The target is a multifunctional bacterial enzyme, acyl-CoA thioesterase I/protease I/lysophospholipase L1. Its site is a patch of helices and loops that mixes hydrophobic and polar residues.

Target sequence: MAQAAPAIRILALGDSLTAGFGLAPEEAFPARLERALKAEGRDVSLINAGVSGDTTAGGKARLDWALAAKPQLAILELGANDGLRGLDPKLTHANLDSILKRFKAAGVPVLLAGMLAPPNYGKDFEAEFKAVFARLAVEHDVVFYPFFLDGVAGDARLCLPDGLHPNAKGVDVIVERILPSVRKLLERGKP

Starting minibinder, 64 residues: MTREEAKNALGRKVAKFQFEGLDEEDFREAMYLHNYYKTGIDIPNPPVDVSDPEFKRRAVDYSI

Predicted starting complex, target first:
Amino acid sequence: MAQAAPAIRILALGDSLTAGFGLAPEEAFPARLERALKAEGRDVSLINAGVSGDTTAGGKARLDWALAAKPQLAILELGANDGLRGLDPKLTHANLDSILKRFKAAGVPVLLAGMLAPPNYGKDFEAEFKAVFARLAVEHDVVFYPFFLDGVAGDARLCLPDGLHPNAKGVDVIVERILPSVRKLLERGKP
Amino acid sequence: MTREEAKNALGRKVAKFQFEGLDEEDFREAMYLHNYYKTGIDIPNPPVDVSDPEFKRRAVDYSI
Repeated sequence: MAQAAPAIRILALGDSLTAGFGLAPEEAFPARLERALKAEGRDVSLINAGVSGDTTAGGKARLDWALAAKPQLAILELGANDGLRGLDPKLTHANLDSILKRFKAAGVPVLLAGMLAPPNYGKDFEAEFKAVFARLAVEHDVVFYPFFLDGVAGDARLCLPDGLHPNAKGVDVIVERILPSVRKLLERGKP
Repeated sequence: MTREEAKNALGRKVAKFQFEGLDEEDFREAMYLHNYYKTGIDIPNPPVDVSDPEFKRRAVDYSI
């Protein structure tokens, strides 16, 4: 007889890459991650809190609403829009720092997913932007996955026709590559 | 070119912007695609200032 165990609720707080822009709901990153974890025998429930276009400021502004779902773990995937818009990396750092502090106060371990900035803003901007994620991961002692789009960025076969957003195959690559970090996150959630 | 095709071409410019960077011609093409996607009006060689950072940002801001 199968026994029902309480599902571990994992909040995926992010932008279009979390929301699943241009995809069916079952093809979105949270849904495909849930499927992969269930295939490993993990009883998890992924909560899709992605909003297309969100910056770190946008995610911060809606964080208390997202926490109403009482997640036990979180995956934080924001910053791509900050980088695209050339927003000051100090602002990106402050917003992510605030979000991470709020998760810590709620007792919610986090996996932080990083992103790269456009080269047109210059090498100092690129380095400062990338450093935001690495520094916060150390400062807050959270699980760190350095580049959310690793394995997908620049591969037209893994993107929708816009060349920008992953297609269903691209999402599966993202899930495959982030899964070791998600397993570390699950270990952090044990008493 | 359809408006949907222009949206997709703009997306490919935004992806290049994000990971490789754009040259001046890329920014001109991005603004053309952005305008055509938004309005459906084919205005080739629009009068744009590619040296203006705000223009460059607007050219690539649409698809995220």

Every structure and outcome here comes from computational prediction, not measurement. Each mutant carries swaps in the best binder so far, the incumbent, and they are kept only if it takes over.

The first mutant swaps Q to V at position 18, in helix 1, and G to M at position 21, in the following loop. Q18 rests against target L84, while G21 grazes target P119 and N120. This binder is predicted to underperform the incumbent badly. It has no reliable pose, so contacts cannot explain the loss.

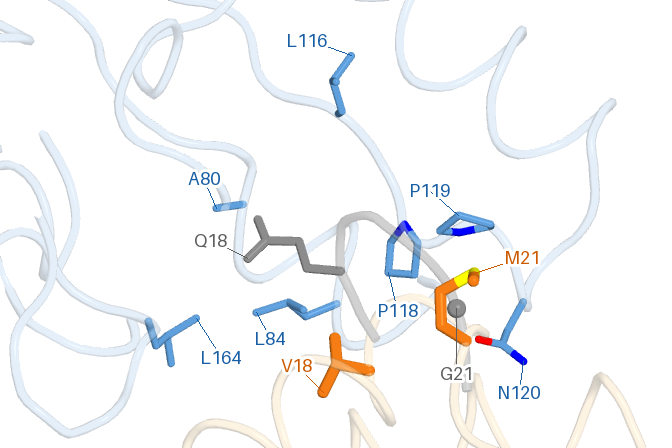
Q to V at position 18 and G to M at position 21, overlaid on the earlier pose, with old side chains gray, new ones orange and target residues, including L84, P119 and N120, blue. Only one of the repeated predictions is pictured each time, with dashes for its possible hydrogen bonds; the text goes by what most predictions agree on, which may be fewer bonds.

G to S at position 11 comes with L to H at position 22. G11, in helix 1, brushes target D162 and L164, and the loop residue L22 makes a backbone hydrogen bond to target N120. The computed verdict is a large loss. No dependable pose emerges, and either swap could be responsible.

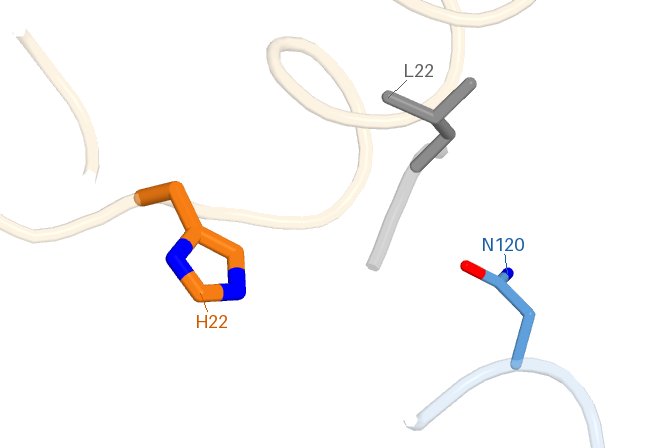
L to H at position 22, overlaid on the earlier pose beside target N120.

Helix 1 takes K to Y at position 13 and Q to L at position 18. K13 has no lasting target contact, while Q18 meets target L84. This variant is predicted to engage the target more strongly and becomes the incumbent. Y13 also lacks a steady partner, but L18 reaches target P118 as well as L84. Elsewhere, binder I64 gains target L17 and binder F19 loses target L149. Leucine probably suits this nonpolar surface better than an amide does, though its effect is not isolated.

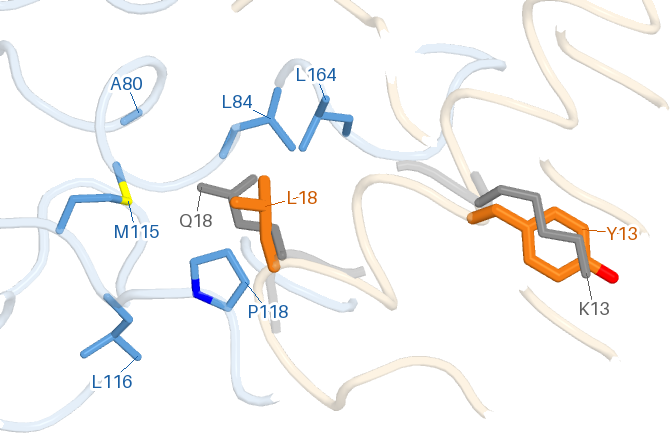
Q to L at position 18 and K to Y at position 13, with target L84, P118 and L164.

The next mutant swaps F to I at position 19 and L to Y at position 22. F19, in helix 1, lies against target F147 and A153, and L22 bonds to target N120. The binder is expected to fall far short of the incumbent. It cannot be placed with confidence, so a lost ring and a disturbed loop are only possible causes.

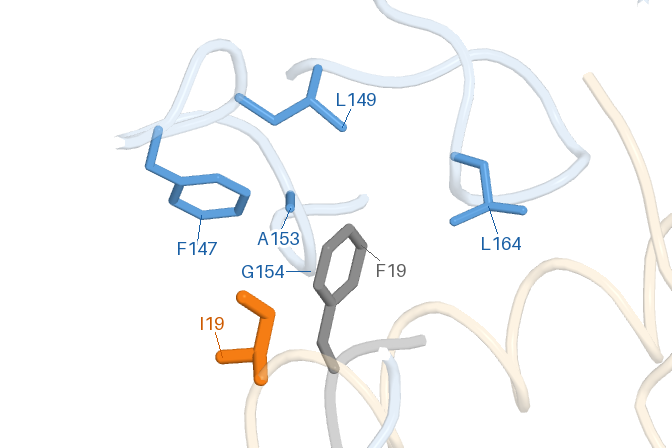
F to I at position 19, near target F147, L149 and A153.

N to M at position 8 accompanies L to M at position 18. N8, in helix 1, touches target P161 and D162, and L18 touches target L84 and P118. The predicted verdict is a loss. Both methionines keep the same partners, leaving the decline unexplained by contacts, although their flexibility may be a cost.

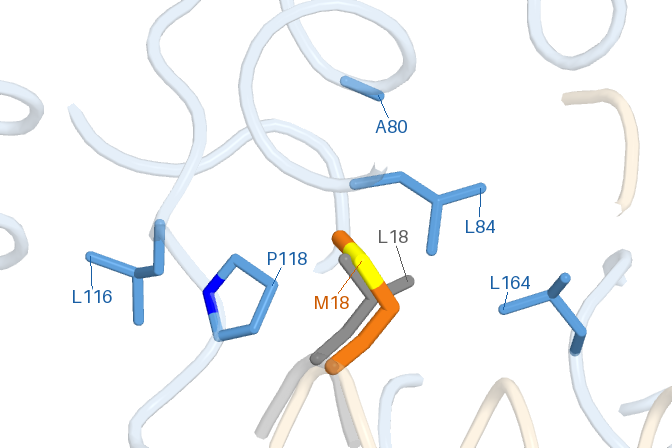
L to M at position 18, near target L84 and P118.

Another mutant swaps N to W at position 8 and F to W at position 19. N8 adjoins target P161 and D162, and F19 adjoins target F147 and A153. In the model, this variant engages about as strongly as the incumbent, which stays. W8 adds target F21, W19 adds target M115 and L149, and binder L18 picks up target L164. Both positions seem to have room for large rings, without a net benefit.

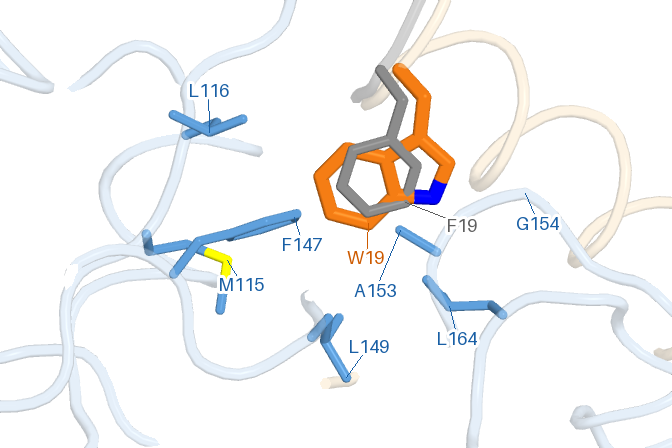
F to W at position 19, among target M115, F147, L149 and A153.

V to F at position 14 is paired with R to W at position 57. V14, in helix 1, sits against target L84 and L164, and R57, in helix 3, against target R85. This binder is predicted to trail the incumbent by a wide margin. Crowding by either ring is plausible, but there is no trustworthy pose to show it.

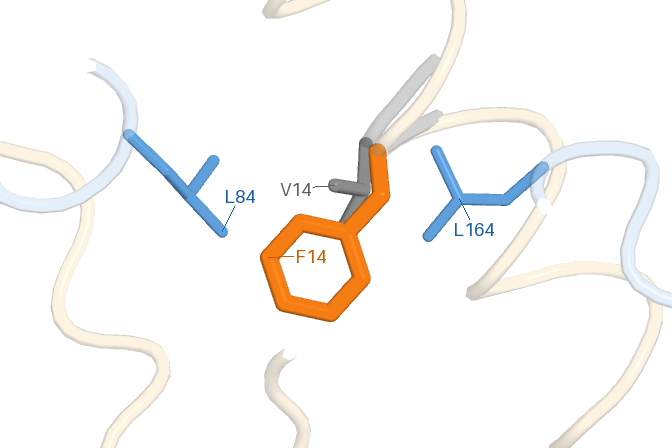
V to F at position 14, beside target L84 and L164.

Next come L to I at position 22 and R to K at position 57, whose old residues meet target N120 and R85, respectively. The computed verdict is a large loss. I22 keeps the backbone hydrogen bond, but K57 has no steady contact. Binder F27 and I64 lose target N120 and L17, respectively, while binder F19 and V60 gain target L149 and R85. These scattered changes suggest that even similar side chains can shift how the binder sits.

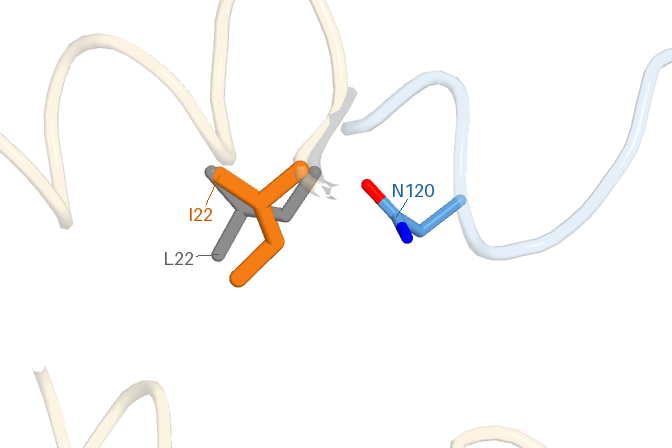
L to I at position 22, beside target N120.

F to Y at position 19 joins K to F at position 56. F19 contacts target F147 and A153, and K56, in helix 3, contacts target Y121. The variant is predicted to engage about as strongly as the incumbent and is not kept. Y19 retains both partners, F56 has none, and binder L18 gains target A117. The lysine's contact appears dispensable.

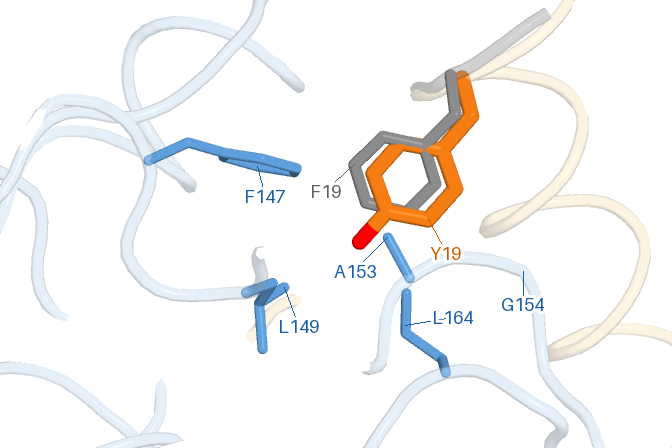
F to Y at position 19, near target F147 and A153.

A further mutant swaps N to K at position 8 and I to S at position 64. N8 lies against target P161 and D162. I64, the binder's C-terminal residue, nestles among target L17, A80, L84 and L164, with backbone hydrogen bonds to target G53 and N81. This binder is predicted to underperform the incumbent severely. Its pose is uncertain. Small, polar serine probably cannot fill that hydrophobic pocket, though the lysine may also contribute.

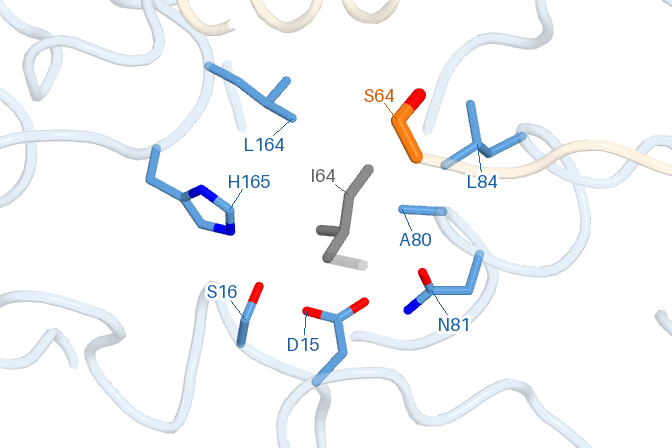
I to S at position 64, overlaid on the earlier pose among target A80, N81, L84 and L164.

H to R at position 34 comes with S to D at position 63. H34, in helix 2, has no steady target contact, while S63, in the tail, skims target G53, N81, R85 and H165. The predicted verdict is a gain, and both swaps pass into the new incumbent. R34 finds no partner, whereas D63 settles against target G53 and forms a salt bridge with target R85. That charge pairing is the likelier cause, although neither swap is tested alone.

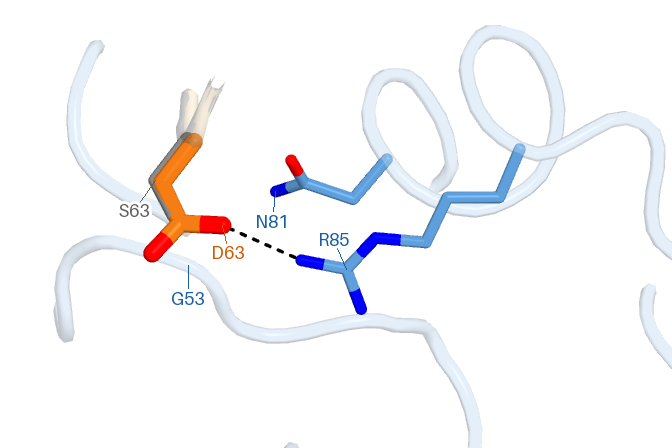
S to D at position 63, with target G53, N81 and R85.

Helix 2 takes D to E at position 26 and M to F at position 31, where neither old residue holds a target contact. The variant is expected to engage about as strongly as the incumbent, which remains. The new residues also lack contacts, which probably explains the indifference.

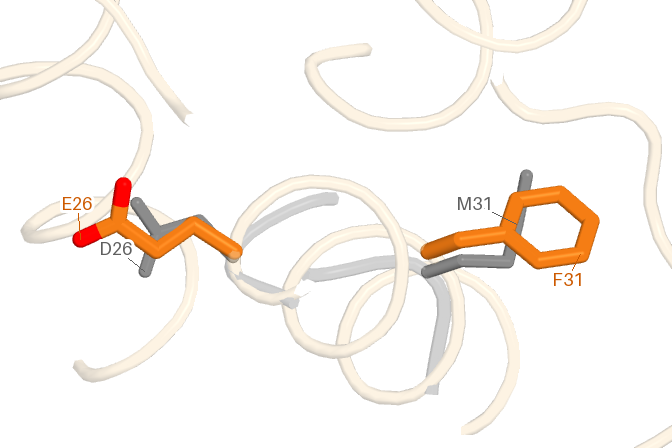
D to E at position 26 and M to F at position 31, with no target residue near enough to draw.

N to D at position 8 is combined with Y to L at position 62. N8 touches target P161 and D162, while Y62, in the tail, hydrogen-bonds to target D162 and leans on it and L164. This binder is predicted to fall far below the incumbent. D8 keeps its neighbours, but L62 loses the hydrogen bond and only grazes target L84 and L164. Binder I64 gains a backbone hydrogen bond to target S16. The missing tyrosine, repulsion between binder D8 and target D162, or both may explain the loss.

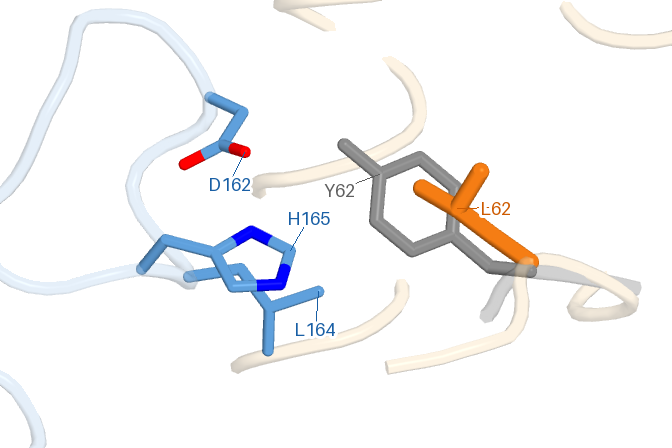
Y to L at position 62, near target D162, L164 and H165.

Another mutant swaps L to F at position 18 and F to Y at position 19. L18 covers target L84 and P118, and F19 covers target F147 and A153. The computed verdict is neutral, and neither swap is kept. F18 adds target A80, M115 and L116, while Y19 loses target F147, so gains and losses may cancel.

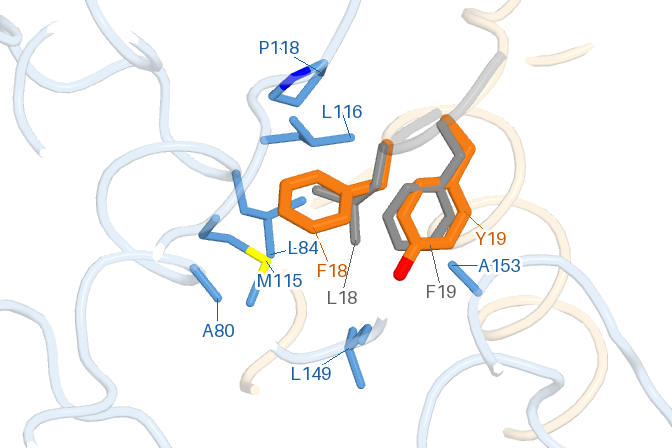
L to F at position 18 and F to Y at position 19, with target L84, M115, P118 and A153.

P to E at position 47, in a loop, accompanies K to R at position 56. Neither old residue has a steady target contact in the present incumbent. The variant is predicted to engage more strongly, and both swaps are kept. E47 has no partner and R56 only brushes target N120, so the contacts do not explain the gain.

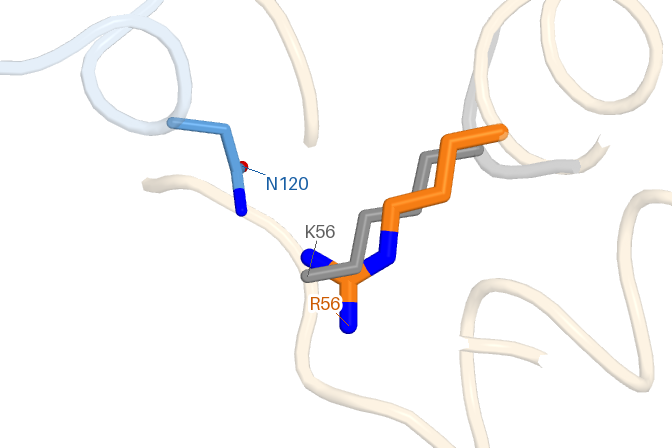
K to R at position 56, near target N120.

This mutant is the best overall, with a confidently modelled interface and far better predicted binding than the start. It carries Y13, L18, R34, E47, R56 and D63.

Final sequence: MTREEAKNALGRYVAKFLFEGLDEEDFREAMYLRNYYKTGIDIPNPEVDVSDPEFRRRAVDYDI

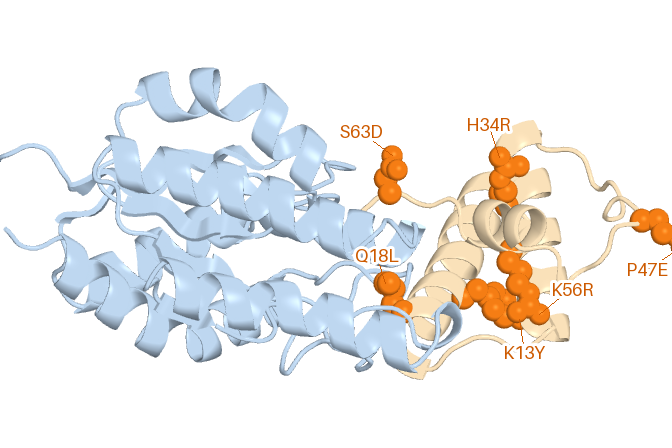
The final complex, with the target pale blue, the binder pale orange and side chains that differ from the start as orange spheres.

The predictions favor a binder that meets this target with a hydrophobic face on helix 1 and a closely fitted tail. On the helix, F17 and L18 cover target L84 and P118, and position 19 presents an aromatic ring near target A153. Binder R12 hydrogen-bonds to the backbone of target P161 and D162, and binder L22 to target N120. In the tail, the favored residues are Y62 for target D162, an acidic residue at position 63 for target R85, and hydrophobic I64 for the pocket around target A80 and L164.

The predictions argue for caution with larger residues at binder positions 11, 14 and 21, charge at 8, valine or methionine at 18, loss of the ring at 19, and replacement of L22, R57, Y62 or I64. Each warning rests on paired swaps, so the blame cannot be pinned on one position. Extra bulk that merely adds contacts brings no predicted gain.